# Mutational analysis of a minibinder designed against Hsp90

The target is the molecular chaperone Hsp90 from Eubacteriales, possibly a single domain of it.

Target sequence: MNDNVKEYVVQKVKEMIDAPSCSTEAKTAGNNWINSLGTENEAQETKKLIKELEQDIMPIDMLIDFTASDAGVKLFGKEMAENINQHAKEIKNGGAIYCDCPACAAAAAVLEKKDELIKV

Starting binder sequence: NLKEMVKRFKEILNENIKKKKAGQLSKEGYQKIKRFAWVIFGILEISGAEELLKELQEVWEEFQ

Folding the sequences together gives this model.
Amino acid sequence: MNDNVKEYVVQKVKEMIDAPSCSTEAKTAGNNWINSLGTENEAQETKKLIKELEQDIMPIDMLIDFTASDAGVKLFGKEMAENINQHAKEIKNGGAIYCDCPACAAAAAVLEKKDELIKV
Amino acid sequence: NLKEMVKRFKEILNENIKKKKAGQLSKEGYQKIKRFAWVIFGILEISGAEELLKELQEVWEEFQ
């Protein structure tokens, strides 16, 4: 794994951990992964981190479907739900597979490096 | 609009805090709430709504 890639992923994991919305499970997985770097536990902690992020991140299709639903309109209000729905469709058309909110964006950046992190 | 969104999400969190204490919150339910928390907090953060963000974070910390 390239040292620049590892430094990039460390930065993104720290951004995720610092997010107000970061769950206890995501913080634990992120901190454990950081502390495992350069040790025999790195590969295991990498798999745990990736699994946790895949469970927590908001898929773009789920966001589109929810903001179009009655439940989404109730939660966000009509105007905001329509705005989020339109934005989600626009970024999906640009190739996004996840929500681009700050925490999701940090997690997506980590997941984009998944194959490089798992190698070795 | 932001205040109403926070009010509604706090209601969802409080209902599920009760379920969690009673052992009635499923893994799937817990996971779904975590995904929406990232979106809701993201909206507040982008909007600069710091007081609403802090208000919601208190309930979010209790939920976990």

All structures and effects on binding are a prediction model's presumably sensible estimates, and none has been measured.

## 1. Y30→M

The binder mutation Y30→M is predicted to be harmless. In helix 2, tyrosine touches and hydrogen-bonds to target E25, whereas methionine finds no lasting partner. That bond appears dispensable, but with nothing gained, the starting design remains the parent.

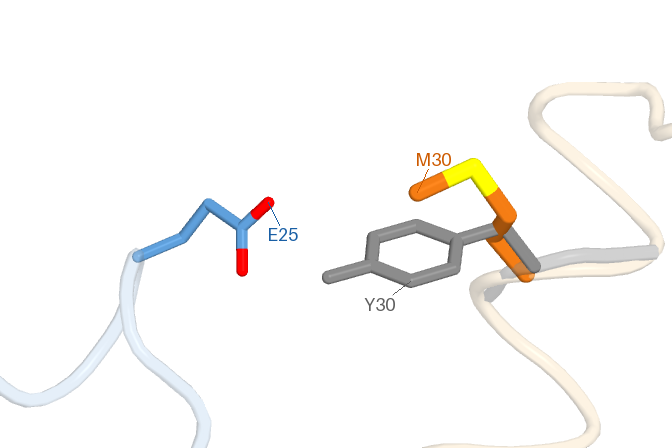
Y30→M beside target E25, with the old side chain in gray, the new one in orange and the target in blue. The close-ups each come from a single predicted structure, whose polar contacts are dashed; only those that persist from model to model count as bonds in the text.

## 2. E50→K

E50→K is predicted to be neutral. Neither side chain at this helix 3 position engages the target steadily, which probably explains why reversing the charge matters so little. The parent is retained.

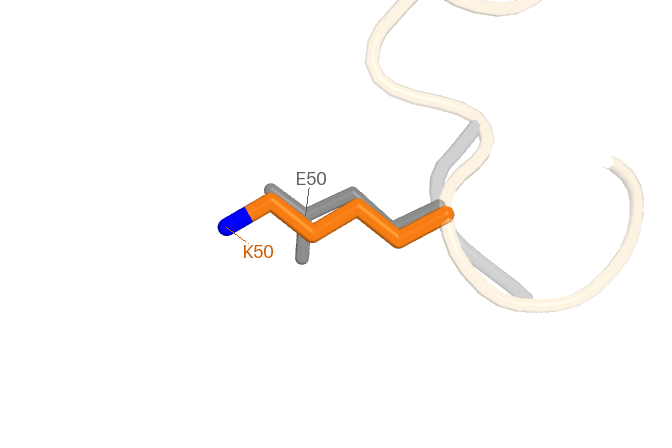
E50→K, with no target residue near enough to draw.

## 3. M5→K

M5→K is predicted to be very harmful and is discarded. Methionine in helix 1 rests against target F76. Lysine keeps that contact, bonds to the F76 backbone and reaches target M80, while binder Q64 loses a hydrogen bond to target T24. Placing a charge among nonpolar side chains may cost more than the new bond returns.

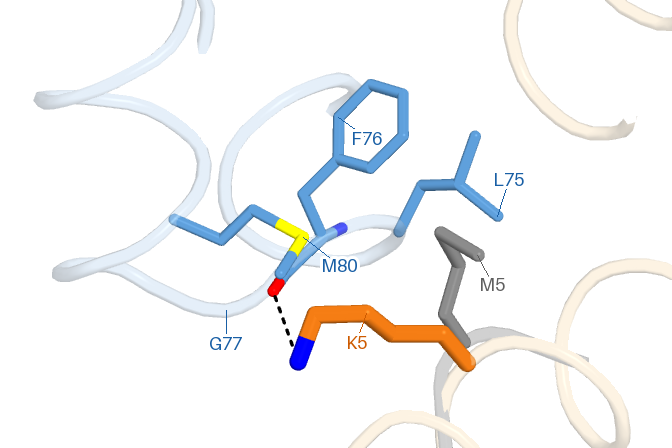
M5→K with target L75, F76, G77 and M80.

## 4. I12→W

The prediction for I12→W is essentially no change, so the parent stands. Isoleucine in helix 1 only grazes target L75, and tryptophan makes no persistent contact despite its size. Contacts shift around binder R35 and I43 without evident benefit.

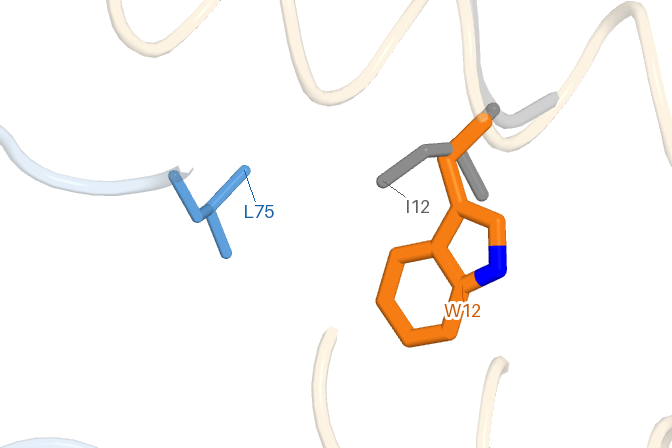
I12→W near target L75.

## 5. Q31→I

Q31→I is predicted to be helpful, and this mutant becomes the parent. The helix 2 glutamine hydrogen-bonds to target D56 and the Q55 backbone; isoleucine simply lies against Q55. Meanwhile, binder R35 gains a bond to the target E54 backbone and contacts with Q55 and P59. The benefit may come from letting this neighbor settle more favorably.

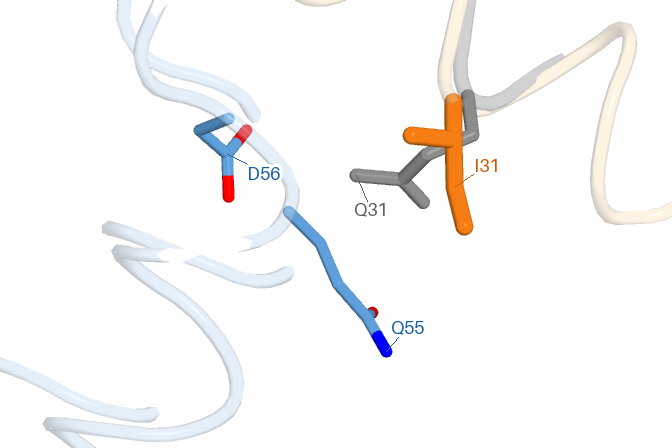
Q31→I with target Q55 and D56.

## 6. W38→Y

A harmful effect is predicted for W38→Y, which is not kept. Tryptophan in helix 2 spans target M16, S21, D56, I57, A103, C104 and A107, and bonds to the S21 backbone. Tyrosine picks up target C22 but loses that bond along with M16, I57 and A107, suggesting that its ring fits this pocket less well.

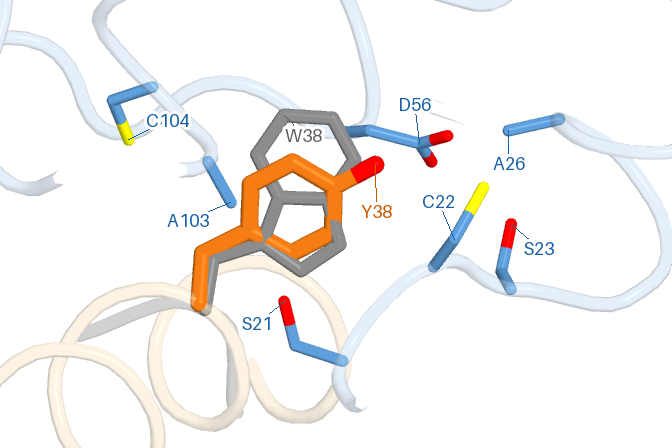
W38→Y among target S21, C22, D56, A103 and C104.

## 7. K34→N

K34→N is predicted to be harmful. From helix 2, lysine forms salt bridges with target E25, E52 and D56. The shorter, uncharged asparagine scarcely reaches this acidic cluster, and the lost charge pairing is the likely cost. Lysine stays.

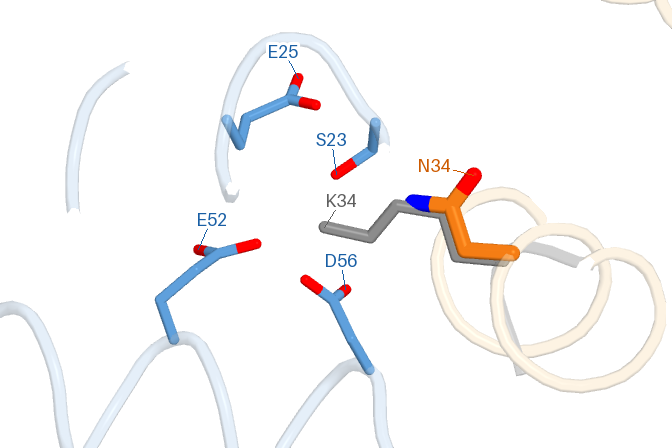
K34→N with target S23, E25, E52 and D56.

## 8. R35→H + Q57→M

Together, R35→H + Q57→M are predicted to be harmful, and neither is adopted. Histidine in helix 2 bonds to the target backbone at Q55, D56 and I57 instead of E54 and Q55, but is usually uncharged. In helix 3, residue 57 moves from target P20 to S21, and binder W38 loses its hold on S21. Either mutation could be responsible.

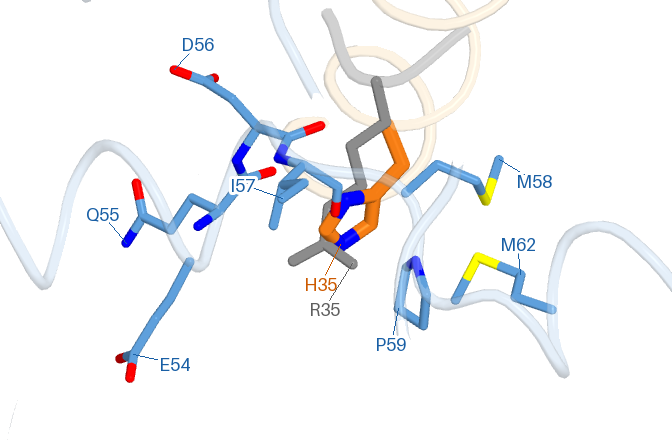
R35→H beside target E54 through P59 and M62.

## 9. M5→Q + F36→V

The M5→Q + F36→V pair is predicted to be harmful and is dropped. Glutamine still meets target F76 and adds M80, while valine in helix 2 keeps target F66 but loses M58. Added polarity beside a hydrophobic surface and reduced packing are both plausible causes that this mutant cannot separate.

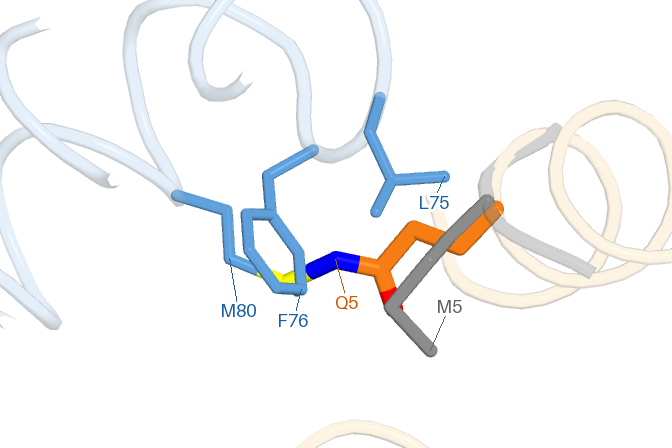
M5→Q with target L75, F76 and M80.

## 10. R35→K

R35→K is predicted to help and joins Q31→I in the parent. Lysine preserves arginine's bonds to the target backbone at E54 and Q55 and adds one at I57. Binder K32 and F36 also gain contact with target M62. The compact ammonium group may suit these backbone carbonyls better than the broad guanidinium.

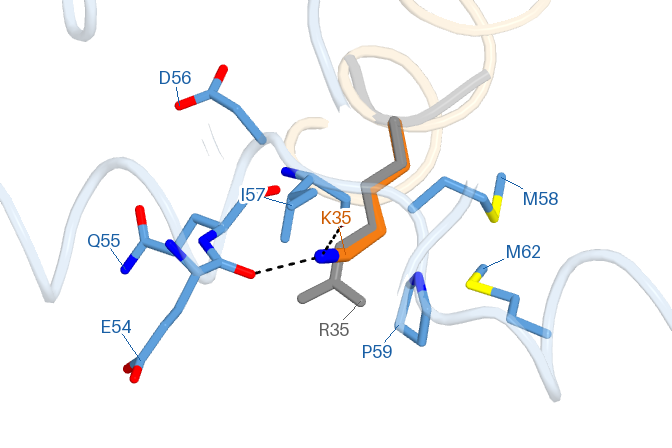
R35→K beside target E54 through P59 and M62.

## 11. G42→L

G42→L is predicted to be severely harmful. Glycine in helix 2 just brushes target C101 and P102, and with leucine the binder cannot be placed reliably. There is probably no room for a large side chain, and the parent keeps glycine.

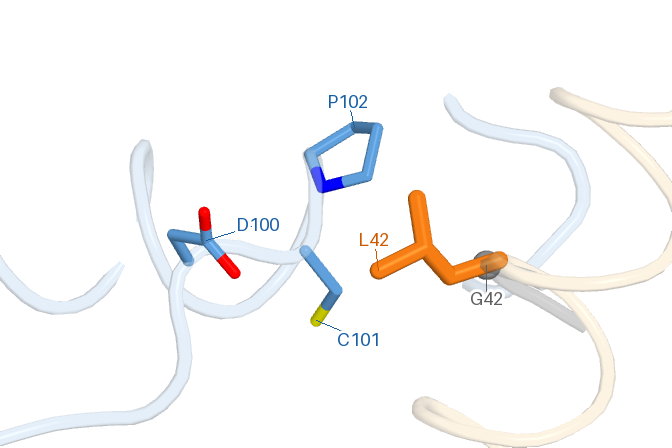
G42→L with target D100, C101 and P102.

## 12. W38→T + E45→A

Substantial harm is predicted for W38→T + E45→A, leaving the parent unchanged. Threonine trades tryptophan's extensive packing for a hydrogen bond to the target D56 backbone. Further along helix 2, glutamate touches target P102, whereas alanine touches P20, which binder F41 no longer meets. The damage cannot be assigned to either mutation alone.

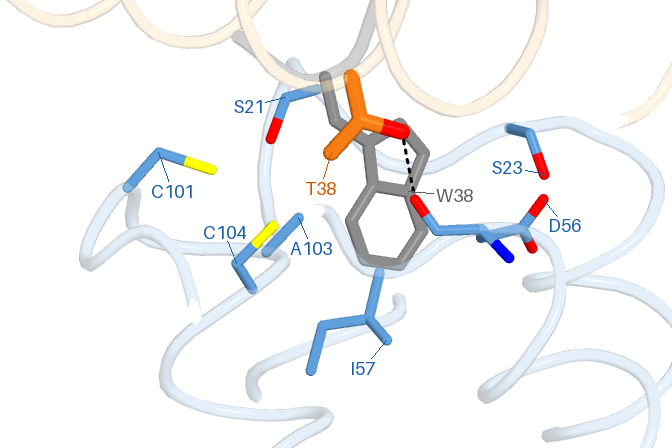
W38→T among target S21, D56, I57, A103 and C104.

## 13. V39→F

V39→F is predicted to be strongly harmful and is set aside. Valine in helix 2 sits against target M58 and L63. Phenylalanine leaves M58 and extends to target F76, I84 and C99, while binder Y30, K32 and K34 lose contacts. The ring may wedge the helix out of position.

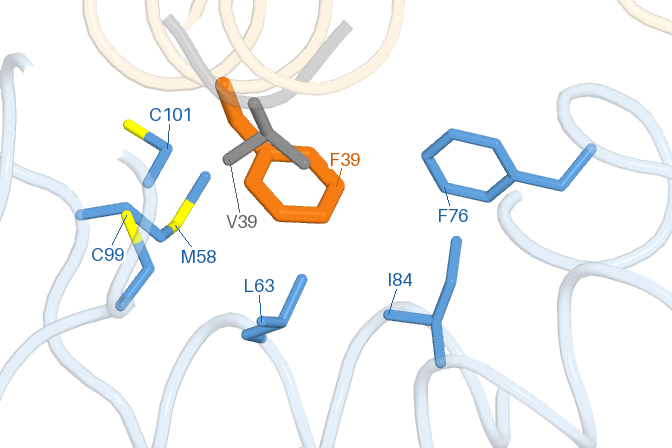
V39→F with target M58, L63, F76, I84 and C99.

## 14. E61→N

E61→N is predicted to be harmless but is not carried forward. Neither residue at this helix 3 site makes sustained contact with the target, consistent with a position outside the interface.

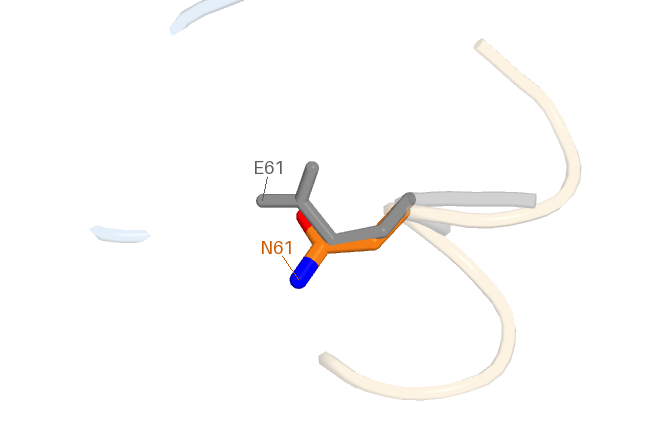
E61→N, with no target residue within drawing range.

## 15. I40→V + Q64→V

Combining I40→V + Q64→V is predicted to be harmful, so the parent stands. Shortening residue 40 in helix 2 nearly removes its contact with target L75 and F76. At the binder's C terminus, valine touches target E25 but forfeits glutamine's contact with S23 and hydrogen bonds to T24. Both losses could contribute.

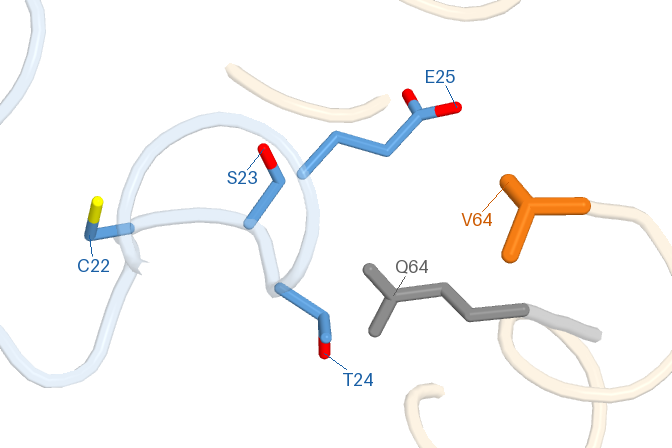
Q64→V with target C22, S23, T24 and E25.

## 16. K54→D + Q57→K

K54→D + Q57→K is predicted to be harmful and is not retained. Position 54 in helix 3 has no stable target partner before or after. At 57, lysine loses glutamine's packing and backbone hydrogen bond with target P20. That is the more visible explanation, although an effect of K54→D is not excluded.

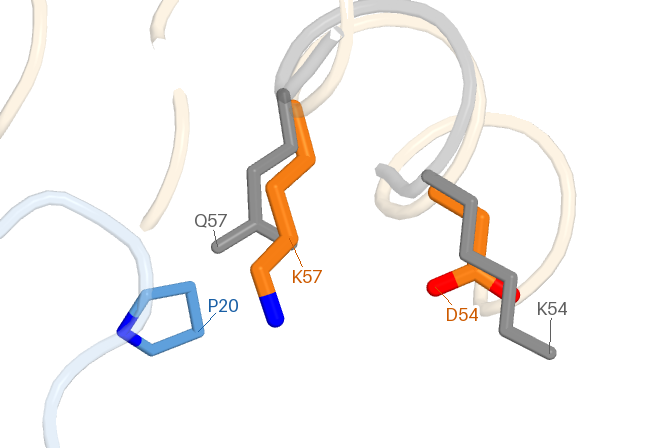
K54→D + Q57→K with target P20.

## 17. F36→I + W38→T

F36→I + W38→T is predicted to be very helpful, and both mutations enter the parent. Isoleucine keeps target F66 but releases M58 and M62, and threonine touches only target C104. Binder V39 gains target F76, while binder K35, I46 and W60 lose contacts.

These mostly reduced contacts do not explain the gain. Smaller side chains might let helix 2 seat differently, but W38→T also occurs in the strongly disfavored mutant 12, so the result appears to depend on the accompanying mutation.

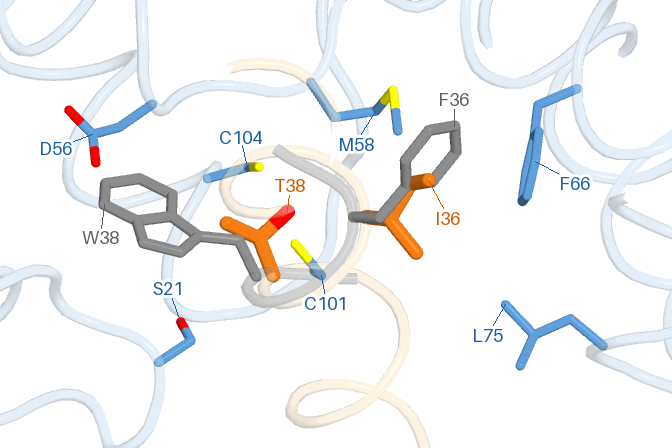
F36→I + W38→T with target S21, D56, M58, F66 and C104.

## 18. K35→M

K35→M is predicted to be highly harmful and is rejected. Methionine lies against more of the target but cannot reproduce lysine's hydrogen bonds to the target E54, Q55 and I57 backbone. A charged donor appears to matter more here than nonpolar contact.

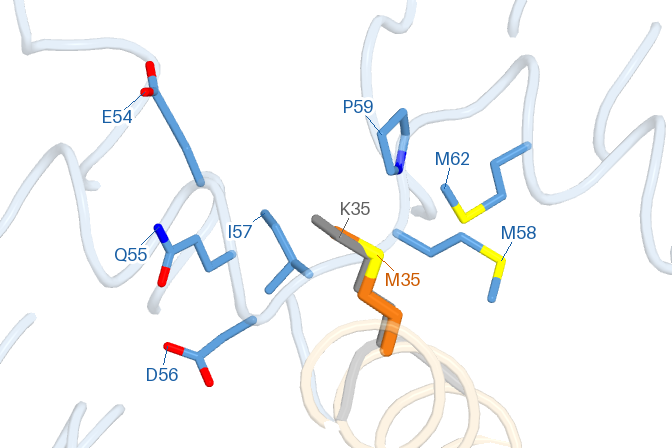
K35→M beside target E54 through P59 and M62.

## Final design and target preferences

The best design is mutant 17, which carries Q31→I + R35→K + F36→I + W38→T. It is predicted to be far better than the starting binder, with a confidently modelled interface.

Final sequence: NLKEMVKRFKEILNENIKKKKAGQLSKEGYIKIKKIATVIFGILEISGAEELLKELQEVWEEFQ

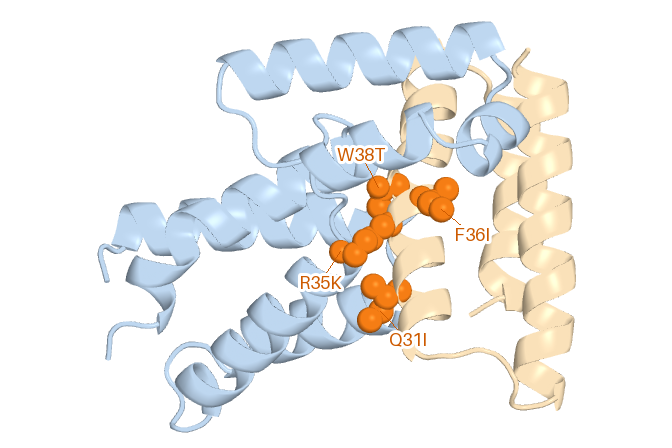
The final complex, with the target in pale blue, the binder in pale orange and side chains that differ from the start as orange spheres.

The predictions favor an interface carried by binder helix 2, with lysine at 34 facing the acidic target residues E25, E52 and D56, and lysine at 35 donating hydrogen bonds to the target backbone. Nearby, isoleucine is preferred to glutamine at 31. Binder M5, I36, V39 and I40 supply moderately sized nonpolar side chains to the target surface formed by M58, L63, F66, L75 and F76. Binder I36 and T38 are favored as a pair, with neither tested alone. Glutamines at 57 and 64 reach the target backbone at P20 and T24 and seem worth keeping, although their support, like that for I40, comes only from double mutants.

The predictions disfavor bulky replacements at binder positions 39 and 42, lysine at 5, tyrosine at 38, and loss of the positive charge at 34 or 35. The substitutions at 12, 30, 50 and 61 make little difference. Overall, they favor side chains that match the local shape and charge over those that simply touch more of the target.